Substitutions in a minibinder against an FCP1 homology domain

The target is an FCP1 homology domain-containing protein from Bacteroidota.

Target sequence: MLLYLDIDGVMVPANSWRRPEILEDDFPEFSLKAIKSLDRIISNSSADIVLTTSHKHKYTLNEWKDIFKLRNINTNKITRLPENTAHLNRKDELIIWFNSKHINDKFIIIDDDKSLNALPKFLKDRLILTSGSVGLTERLADEAIEKIEKLNHEFAK

Starting binder: NSSSSGNLTPEEREEKEKDAKLYIQVLINLIKQLKESSDPAERRFLIDAIKSVIEELKKIFKELQ

Predicted complex (target, then binder):
Amino acid sequence: MLLYLDIDGVMVPANSWRRPEILEDDFPEFSLKAIKSLDRIISNSSADIVLTTSHKHKYTLNEWKDIFKLRNINTNKITRLPENTAHLNRKDELIIWFNSKHINDKFIIIDDDKSLNALPKFLKDRLILTSGSVGLTERLADEAIEKIEKLNHEFAK
Amino acid sequence: NSSSSGNLTPEEREEKEKDAKLYIQVLINLIKQLKESSDPAERRFLIDAIKSVIEELKKIFKELQ
Repeated sequence: MLLYLDIDGVMVPANSWRRPEILEDDFPEFSLKAIKSLDRIISNSSADIVLTTSHKHKYTLNEWKDIFKLRNINTNKITRLPENTAHLNRKDELIIWFNSKHINDKFIIIDDDKSLNALPKFLKDRLILTSGSVGLTERLADEAIEKIEKLNHEFAK
Repeated sequence: NSSSSGNLTPEEREEKEKDAKLYIQVLINLIKQLKESSDPAERRFLIDAIKSVIEELKKIFKELQ
């Protein structure tokens, strides 16, 4: 199971009247609700993370593990999309990524980017779209876990 | 960005033409992967993905007419 995970608008809600606190690793705090929600998804699925965030290449993968660890999230394997040097929107970035490799049949996408509503069905069916001002919630985690259970049943290997 | 048929702005037309070119490349690659796959679950996913991309291409070509 792969979890394509954004950070801004998912783990760090966008709020125009309040900025997130910056922790000792110089990265914003995560929403407490988003932490609990992501931990439930990982614990239920043993998912590996594929980072989609615009920050994905500002830190090494080991530094990313430490960012999650400091915020009380124990991650399995972490990988990331290639650097977005062509400044693609998120939809095109993901489509090009899926076209560049053998597709895993068990994945979920968690992101707030509204361009993802235009994904083709085989990708859009895997999408958990957050509100950027709210981020990842327990209700969306329930939805993600339900999708994962359906995928495990449909694509039992 | 338009849901109306037939009257695309130049920017909207360019975006849809880009999407069509990308989806043709995706379709070719998915067919290659299907030819190389022996896993029934992977093959089922690839078939569904191919059908999904064909449906997107049909919609785009209808809008470009």

All structures and effects described here are model predictions, and none has been tested experimentally.

Step 1 changes binder Asp19 to Arg, Leu30 to Ile, Ser52 to Ile and Glu56 to Val. Modelled with the target, the variant seems a far weaker binder than the start. It has no reliable placement. Ser52 had hydrogen bonded to the backbone of target Lys121 and Phe122, which an isoleucine side chain cannot do, though any of the substitutions could be responsible.

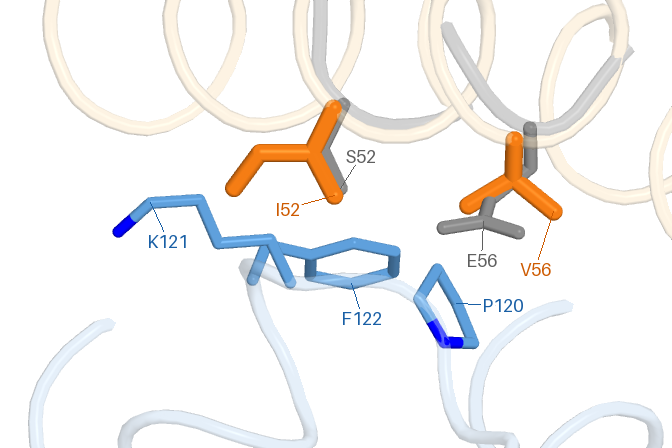
Ser52 to Ile and Glu56 to Val on the earlier pose, with old side chains gray, new ones orange, and target Pro120, Lys121 and Phe122 blue. Here and below, any dashes link polar atoms that lie close in one sampled model; the text follows the consensus of the predictions, so the two can differ.

Step 2, with Leu30 to Val and Glu42 to Lys, gives a stronger predicted hit than the start. Both old residues only graze target Ile103. Val30 makes no lasting contact, while Lys42 hydrogen bonds to the Ile103 backbone and may suit the nearby acidic target Asp105. Both substitutions carry forward.

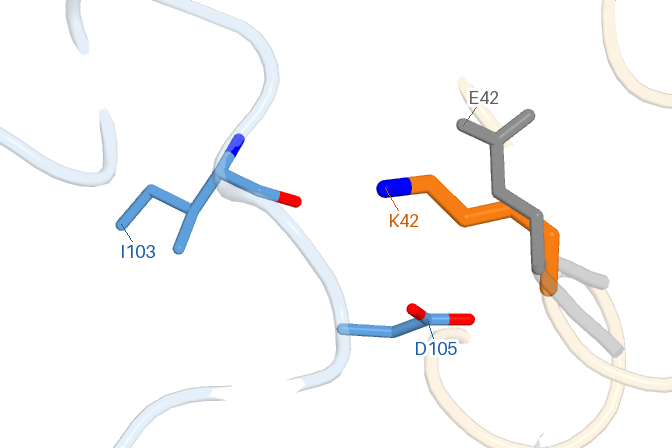
Glu42 to Lys beside target Ile103 and Asp105.

Step 3 sets Asp19 to Gln and Gln33 to Arg against the best design so far, and the predicted advantage goes to the variant. Asp19 had a salt bridge to target Lys91 but sat near target Asp92. Neutral Gln19 hydrogen bonds to both, plausibly easing repulsion, although binder Lys18 loses its bridge to Asp92. Arg33 keeps the glutamine's contacts with target His102. Both substitutions stay.

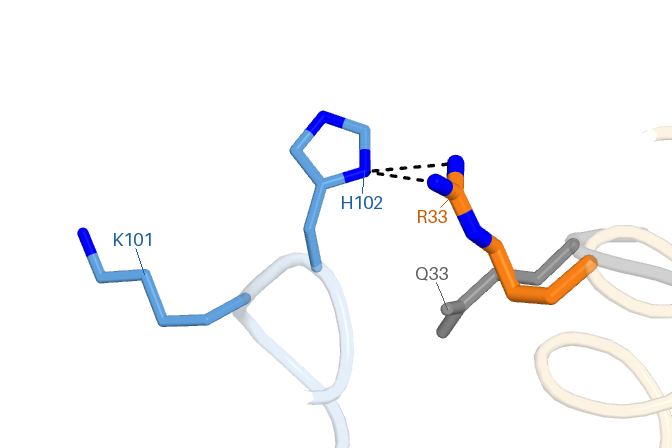
Gln33 to Arg beside target Lys101 and His102.

In step 4, the thing to know about Arg33 to Ser and Ser52 to Lys is that they greatly weaken the predicted interaction. No convincing complex forms. Serine may be too short to reach target His102, and lysine too long for the spot against target Pro120, Lys121 and Phe122.

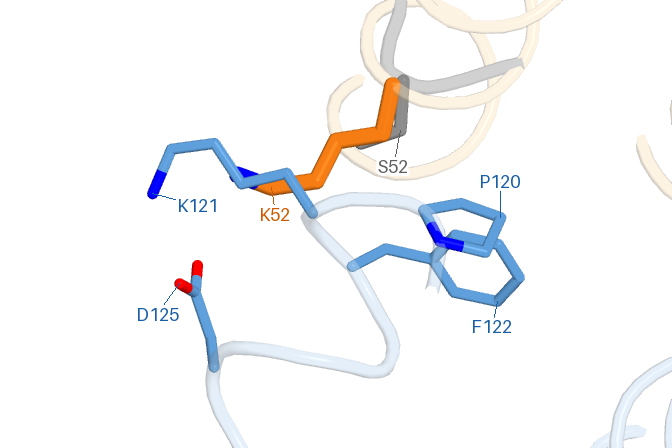
Ser52 to Lys on the earlier pose, near target Pro120, Lys121 and Phe122.

Step 5 changes Gln25 to Thr, Val26 to Gln, Pro40 to Asp and Phe45 to Asp. The modelled variant appears to bind far more weakly, and its position is uncertain. Phe45 had nestled among target Ile103, Asp105, Phe107, Phe122 and Arg126. Putting a carboxylate in this largely hydrophobic patch is one likely cost.

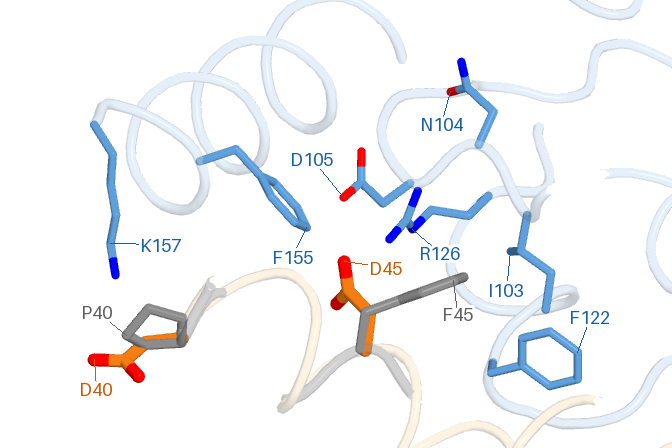
Phe45 to Asp and Pro40 to Asp on the earlier pose, with target Ile103, Asp105 and Phe122.

Step 6, with Tyr23 to Ser, Val30 to Ala, Ala49 to Met and Glu56 to Leu, is a much weaker predicted hit. Without a dependable pose, the old contacts are the only guide. Serine probably cannot cover target Ile95 and Pro120 as tyrosine did, and methionine may crowd target Phe122 where alanine fitted.

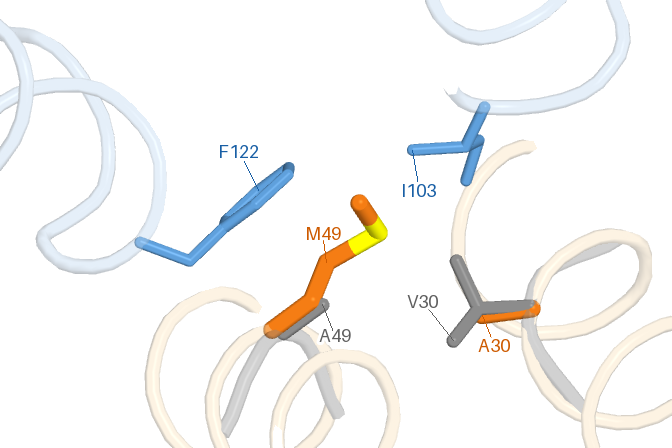
Ala49 to Met and Val30 to Ala on the earlier pose, near target Ile103 and Phe122.

Step 7 compares Ser37 to Glu and Ala41 to Gly with the best design so far, and predicted binding is a tie. Binder position 37 has no stable target contact either way. Glycine gives up most of alanine's contact with target Phe155, suggesting that it is dispensable. The step 3 design stays.

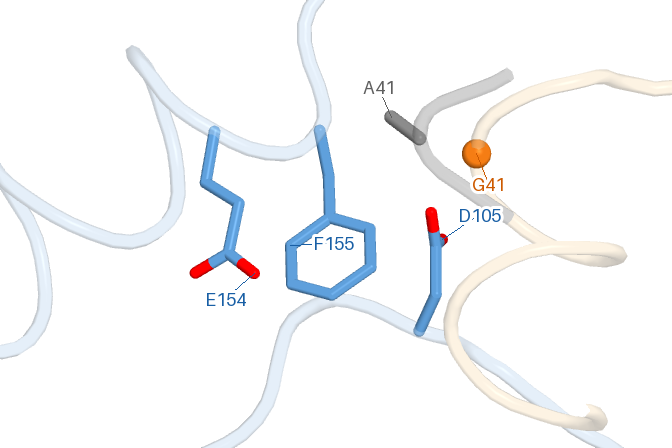
Ala41 to Gly beside target Asp105, Glu154 and Phe155.

In step 8, Val26 to Ile and Pro40 to Ile sharply weaken the computed interaction. Ile26 still rests on target Asn99, and position 40 remains off the interface. Binder Gln19 loses its hydrogen bond to target Lys91, and Arg33 its packing against target His102, but these shifts hardly explain so large a drop.

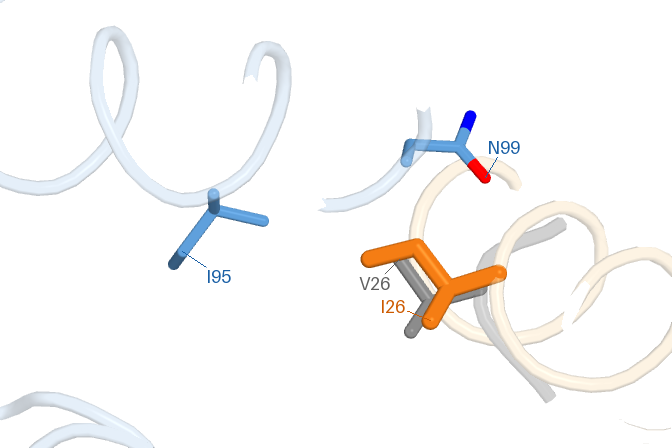
Val26 to Ile beside target Ile95 and Asn99.

Step 9 changes Asn29 to Leu and Phe45 to Leu. In the model this seems a far weaker binder, with no settled placement. Leucine cannot reproduce the hydrogen bonds from Asn29 to target Asn99, and probably fills the patch around target Phe107 and Phe122 less well than a ring does.

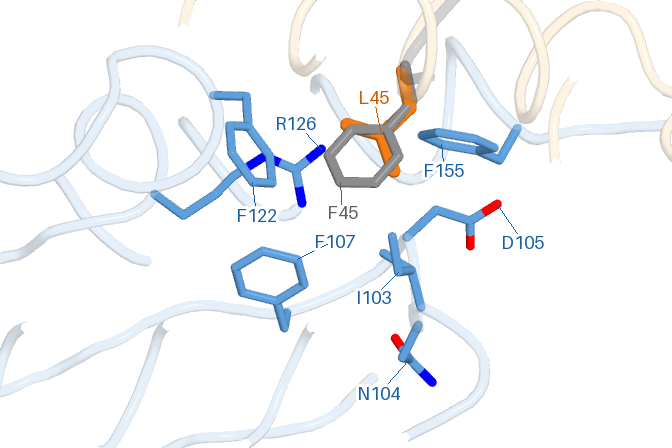
Phe45 to Leu on the earlier pose, near target Ile103, Phe107 and Phe122.

Step 10, with Lys18 to Arg, Gln25 to Ser, Ser37 to Glu and Ala41 to Gly, gives a stronger predicted hit. Arg18 forms a salt bridge with target Asp92, where lysine no longer made steady contact. Ser25 hydrogen bonds to target Asn99, which glutamine only brushed. Meanwhile binder Gln19 loses its hydrogen bonds, and Asn29 its bond to the target backbone. The substitutions at 37 and 41 were neutral together in step 7, so the gain probably comes from Arg18, Ser25 or both. All four carry forward.

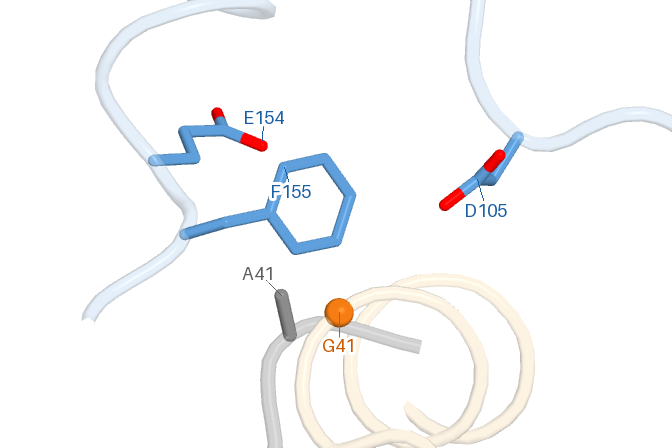
Ala41 to Gly with target Asp105, Glu154 and Phe155.

Step 11 puts Pro40 to Arg and Lys58 to Arg against that design, and predicted binding comes out about even. Neither position engages the target before or after, and neither substitution is kept.

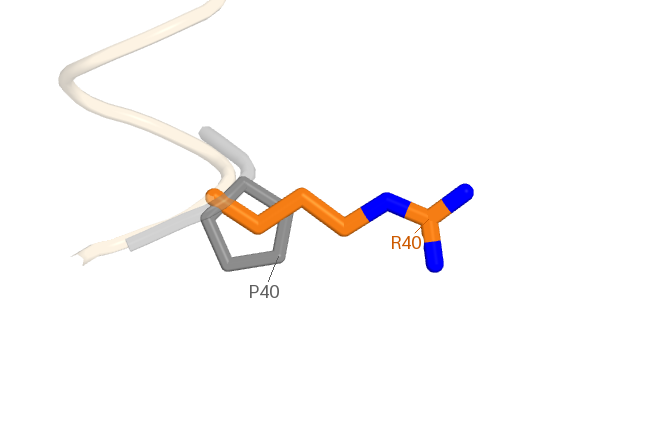
Pro40 to Arg, with no target residue close enough to draw.

In step 12, Ile28 to Lys and Pro40 to Arg weaken the predicted interaction. Arg40 was tolerated in step 11, so suspicion falls on Lys28. Neither position holds a target contact, and small shifts elsewhere, including binder Lys42 and Phe45 leaving target Asp105, offer no clear cause.

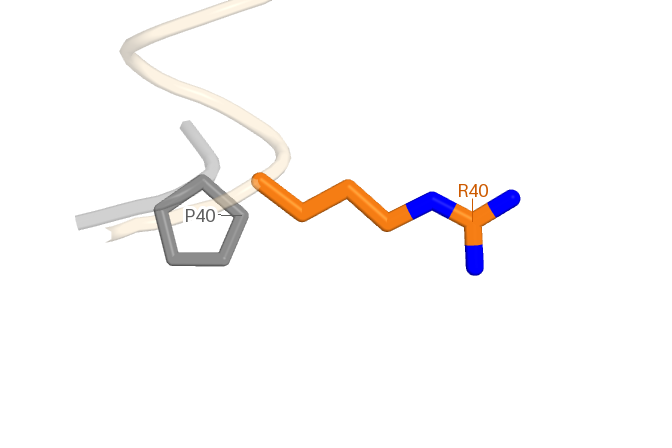
Pro40 to Arg, with no target residue within drawing range.

Step 13 changes Phe45 to Ile and Glu56 to Arg. The modelled variant looks a much weaker binder and cannot be placed reliably. Branched isoleucine may fit poorly where the flat ring met target Phe107 and Phe122, while arginine reverses the charge of a side chain that lay against target Pro120.

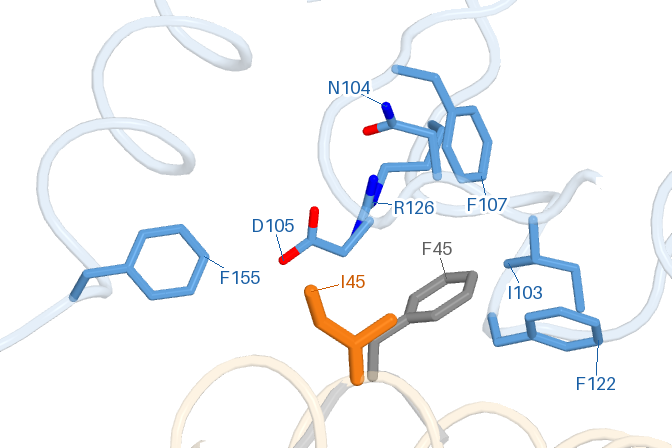
Phe45 to Ile on the earlier pose, near target Phe107, Phe122 and Arg126.

Step 14, with Leu22 to Pro and Asn29 to Gln, is a far weaker predicted hit, lacking a trustworthy pose. Leu22 had covered target Ile95 and Ile96, and proline probably disrupts both that packing and the binder's first helix. The longer glutamine may also misalign the hydrogen bond to target Asn99.

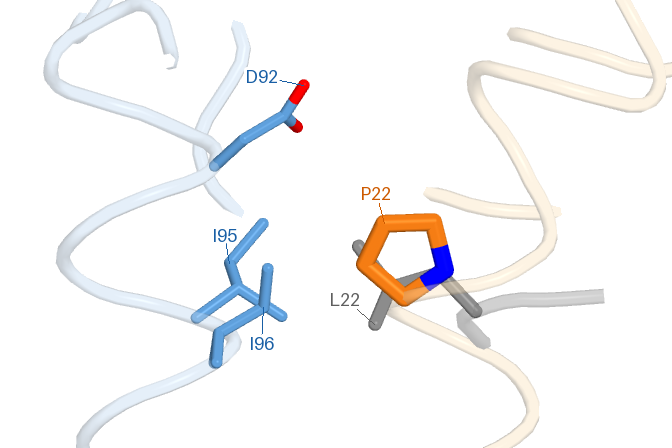
Leu22 to Pro on the earlier pose, near target Asp92, Ile95 and Ile96.

Step 15 tries Gln19 to Trp, Arg33 to Ile, Arg44 to Tyr and Ser52 to Tyr, and the predicted advantage lies heavily with the best design so far. No clear binding mode emerges. The variant removes the arginines that hydrogen bonded to the backbone of target Ile103 and paired with target Glu154. Tyrosine may also be too bulky for the site of Ser52.

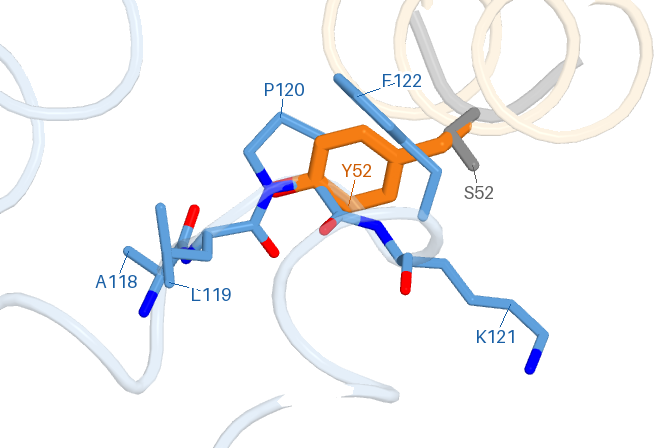
Ser52 to Tyr on the earlier pose, near target Pro120, Lys121 and Phe122.

In step 16, Tyr23 to Glu, Ser25 to Ile, Val26 to Ile and Asn29 to Asp greatly weaken the modelled interaction. The binder sits differently. Where tyrosine covered target Ile95 and Pro120, Glu23 lies near target Asp92 and probably repels it. Ile25 loses the hydrogen bond to target Asn99, Asp29 keeps one, and Ile26 moves onto target Asp92 and Ile96.

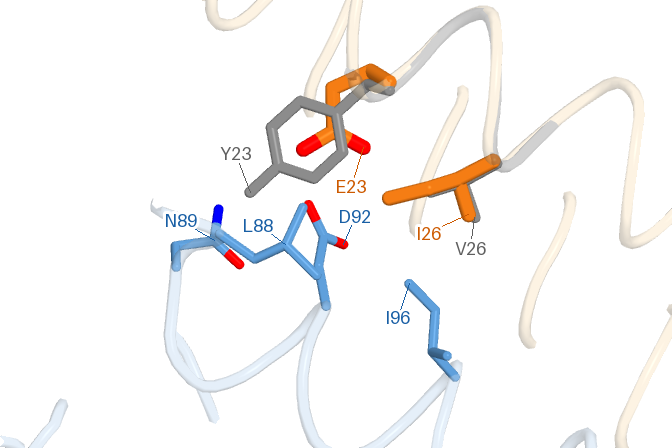
Tyr23 to Glu and Val26 to Ile near target Asp92 and Ile96, with the old binder laid onto the new pose.

Step 17 changes Tyr23 to Leu, Glu36 to Arg, Gly41 to Ala and Lys42 to Gln. As modelled, the variant seems a weaker binder. Ala41 regains target Phe155, Gln42 adds a hydrogen bond to the backbone of target Asp105, and position 36 stays out of contact. However, Leu23 loses target Ile95 and scarcely reaches target Pro120, which binder Ser52 and Glu56 also leave. That loosening may outweigh the gains.

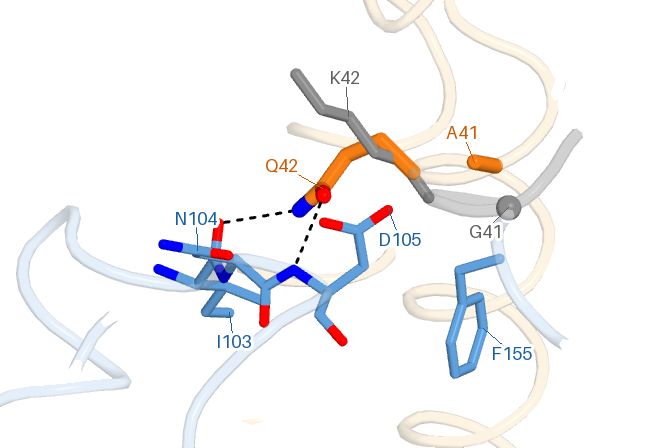
Lys42 to Gln and Gly41 to Ala beside target Ile103, Asp105 and Phe155.

Step 18, with Leu22 to Tyr, Arg44 to His, Phe45 to Met and Ser52 to Leu, gives a much weaker predicted hit with no credible pose. It removes the ring against target Phe107 and probably the salt bridge to target Glu154, and adds bulk beside target Ile95 and Pro120. These effects cannot be separated.

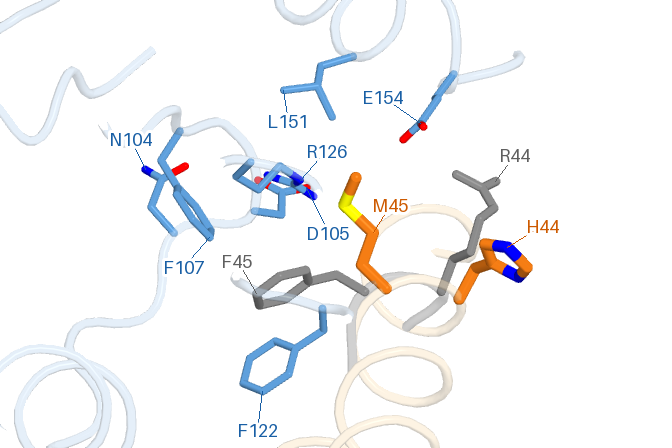
Phe45 to Met and Arg44 to His on the earlier pose, near target Phe107, Phe122 and Glu154.

The best design overall comes from step 10. It has a confidently modelled interface and is predicted to bind far better than the start. It carries Arg18, Gln19, Ser25, Val30, Arg33, Glu37, Gly41 and Lys42.

Final binder: NSSSSGNLTPEEREEKERQAKLYISVLINVIKRLKEESDPGKRRFLIDAIKSVIEELKKIFKELQ

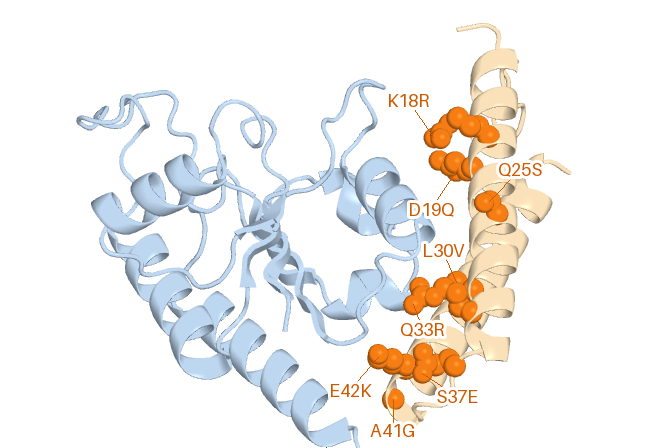
The final complex, with the target pale blue, the binder pale orange and side chains that differ from the start as orange spheres.

On the binder's second helix, the predictions favor phenylalanine at 45 against target Ile103, Phe107 and Phe122, with small residues nearby: alanine at 49, and serine at 52 to reach the target backbone. On the first helix they favor Leu22 and aromatic Tyr23 over target Ile95, Ile96 and Pro120, and compact Val26 with the short, neutral, polar Ser25 and Asn29 around target Asn99.

Around that core, the favored binder has basic side chains at 18, 42 and 44, facing target Asp92, Asp105 and Glu154 respectively. It also has a neutral amide at 19, a long polar side chain at 33, and Glu56 against target Pro120. Since substitutions always came in groups, these individual preferences are inferences. The predictions argue most consistently against replacing Phe45 or enlarging Ser52, and also against losing the Tyr23 ring or disturbing Leu22, Val26 and Asn29.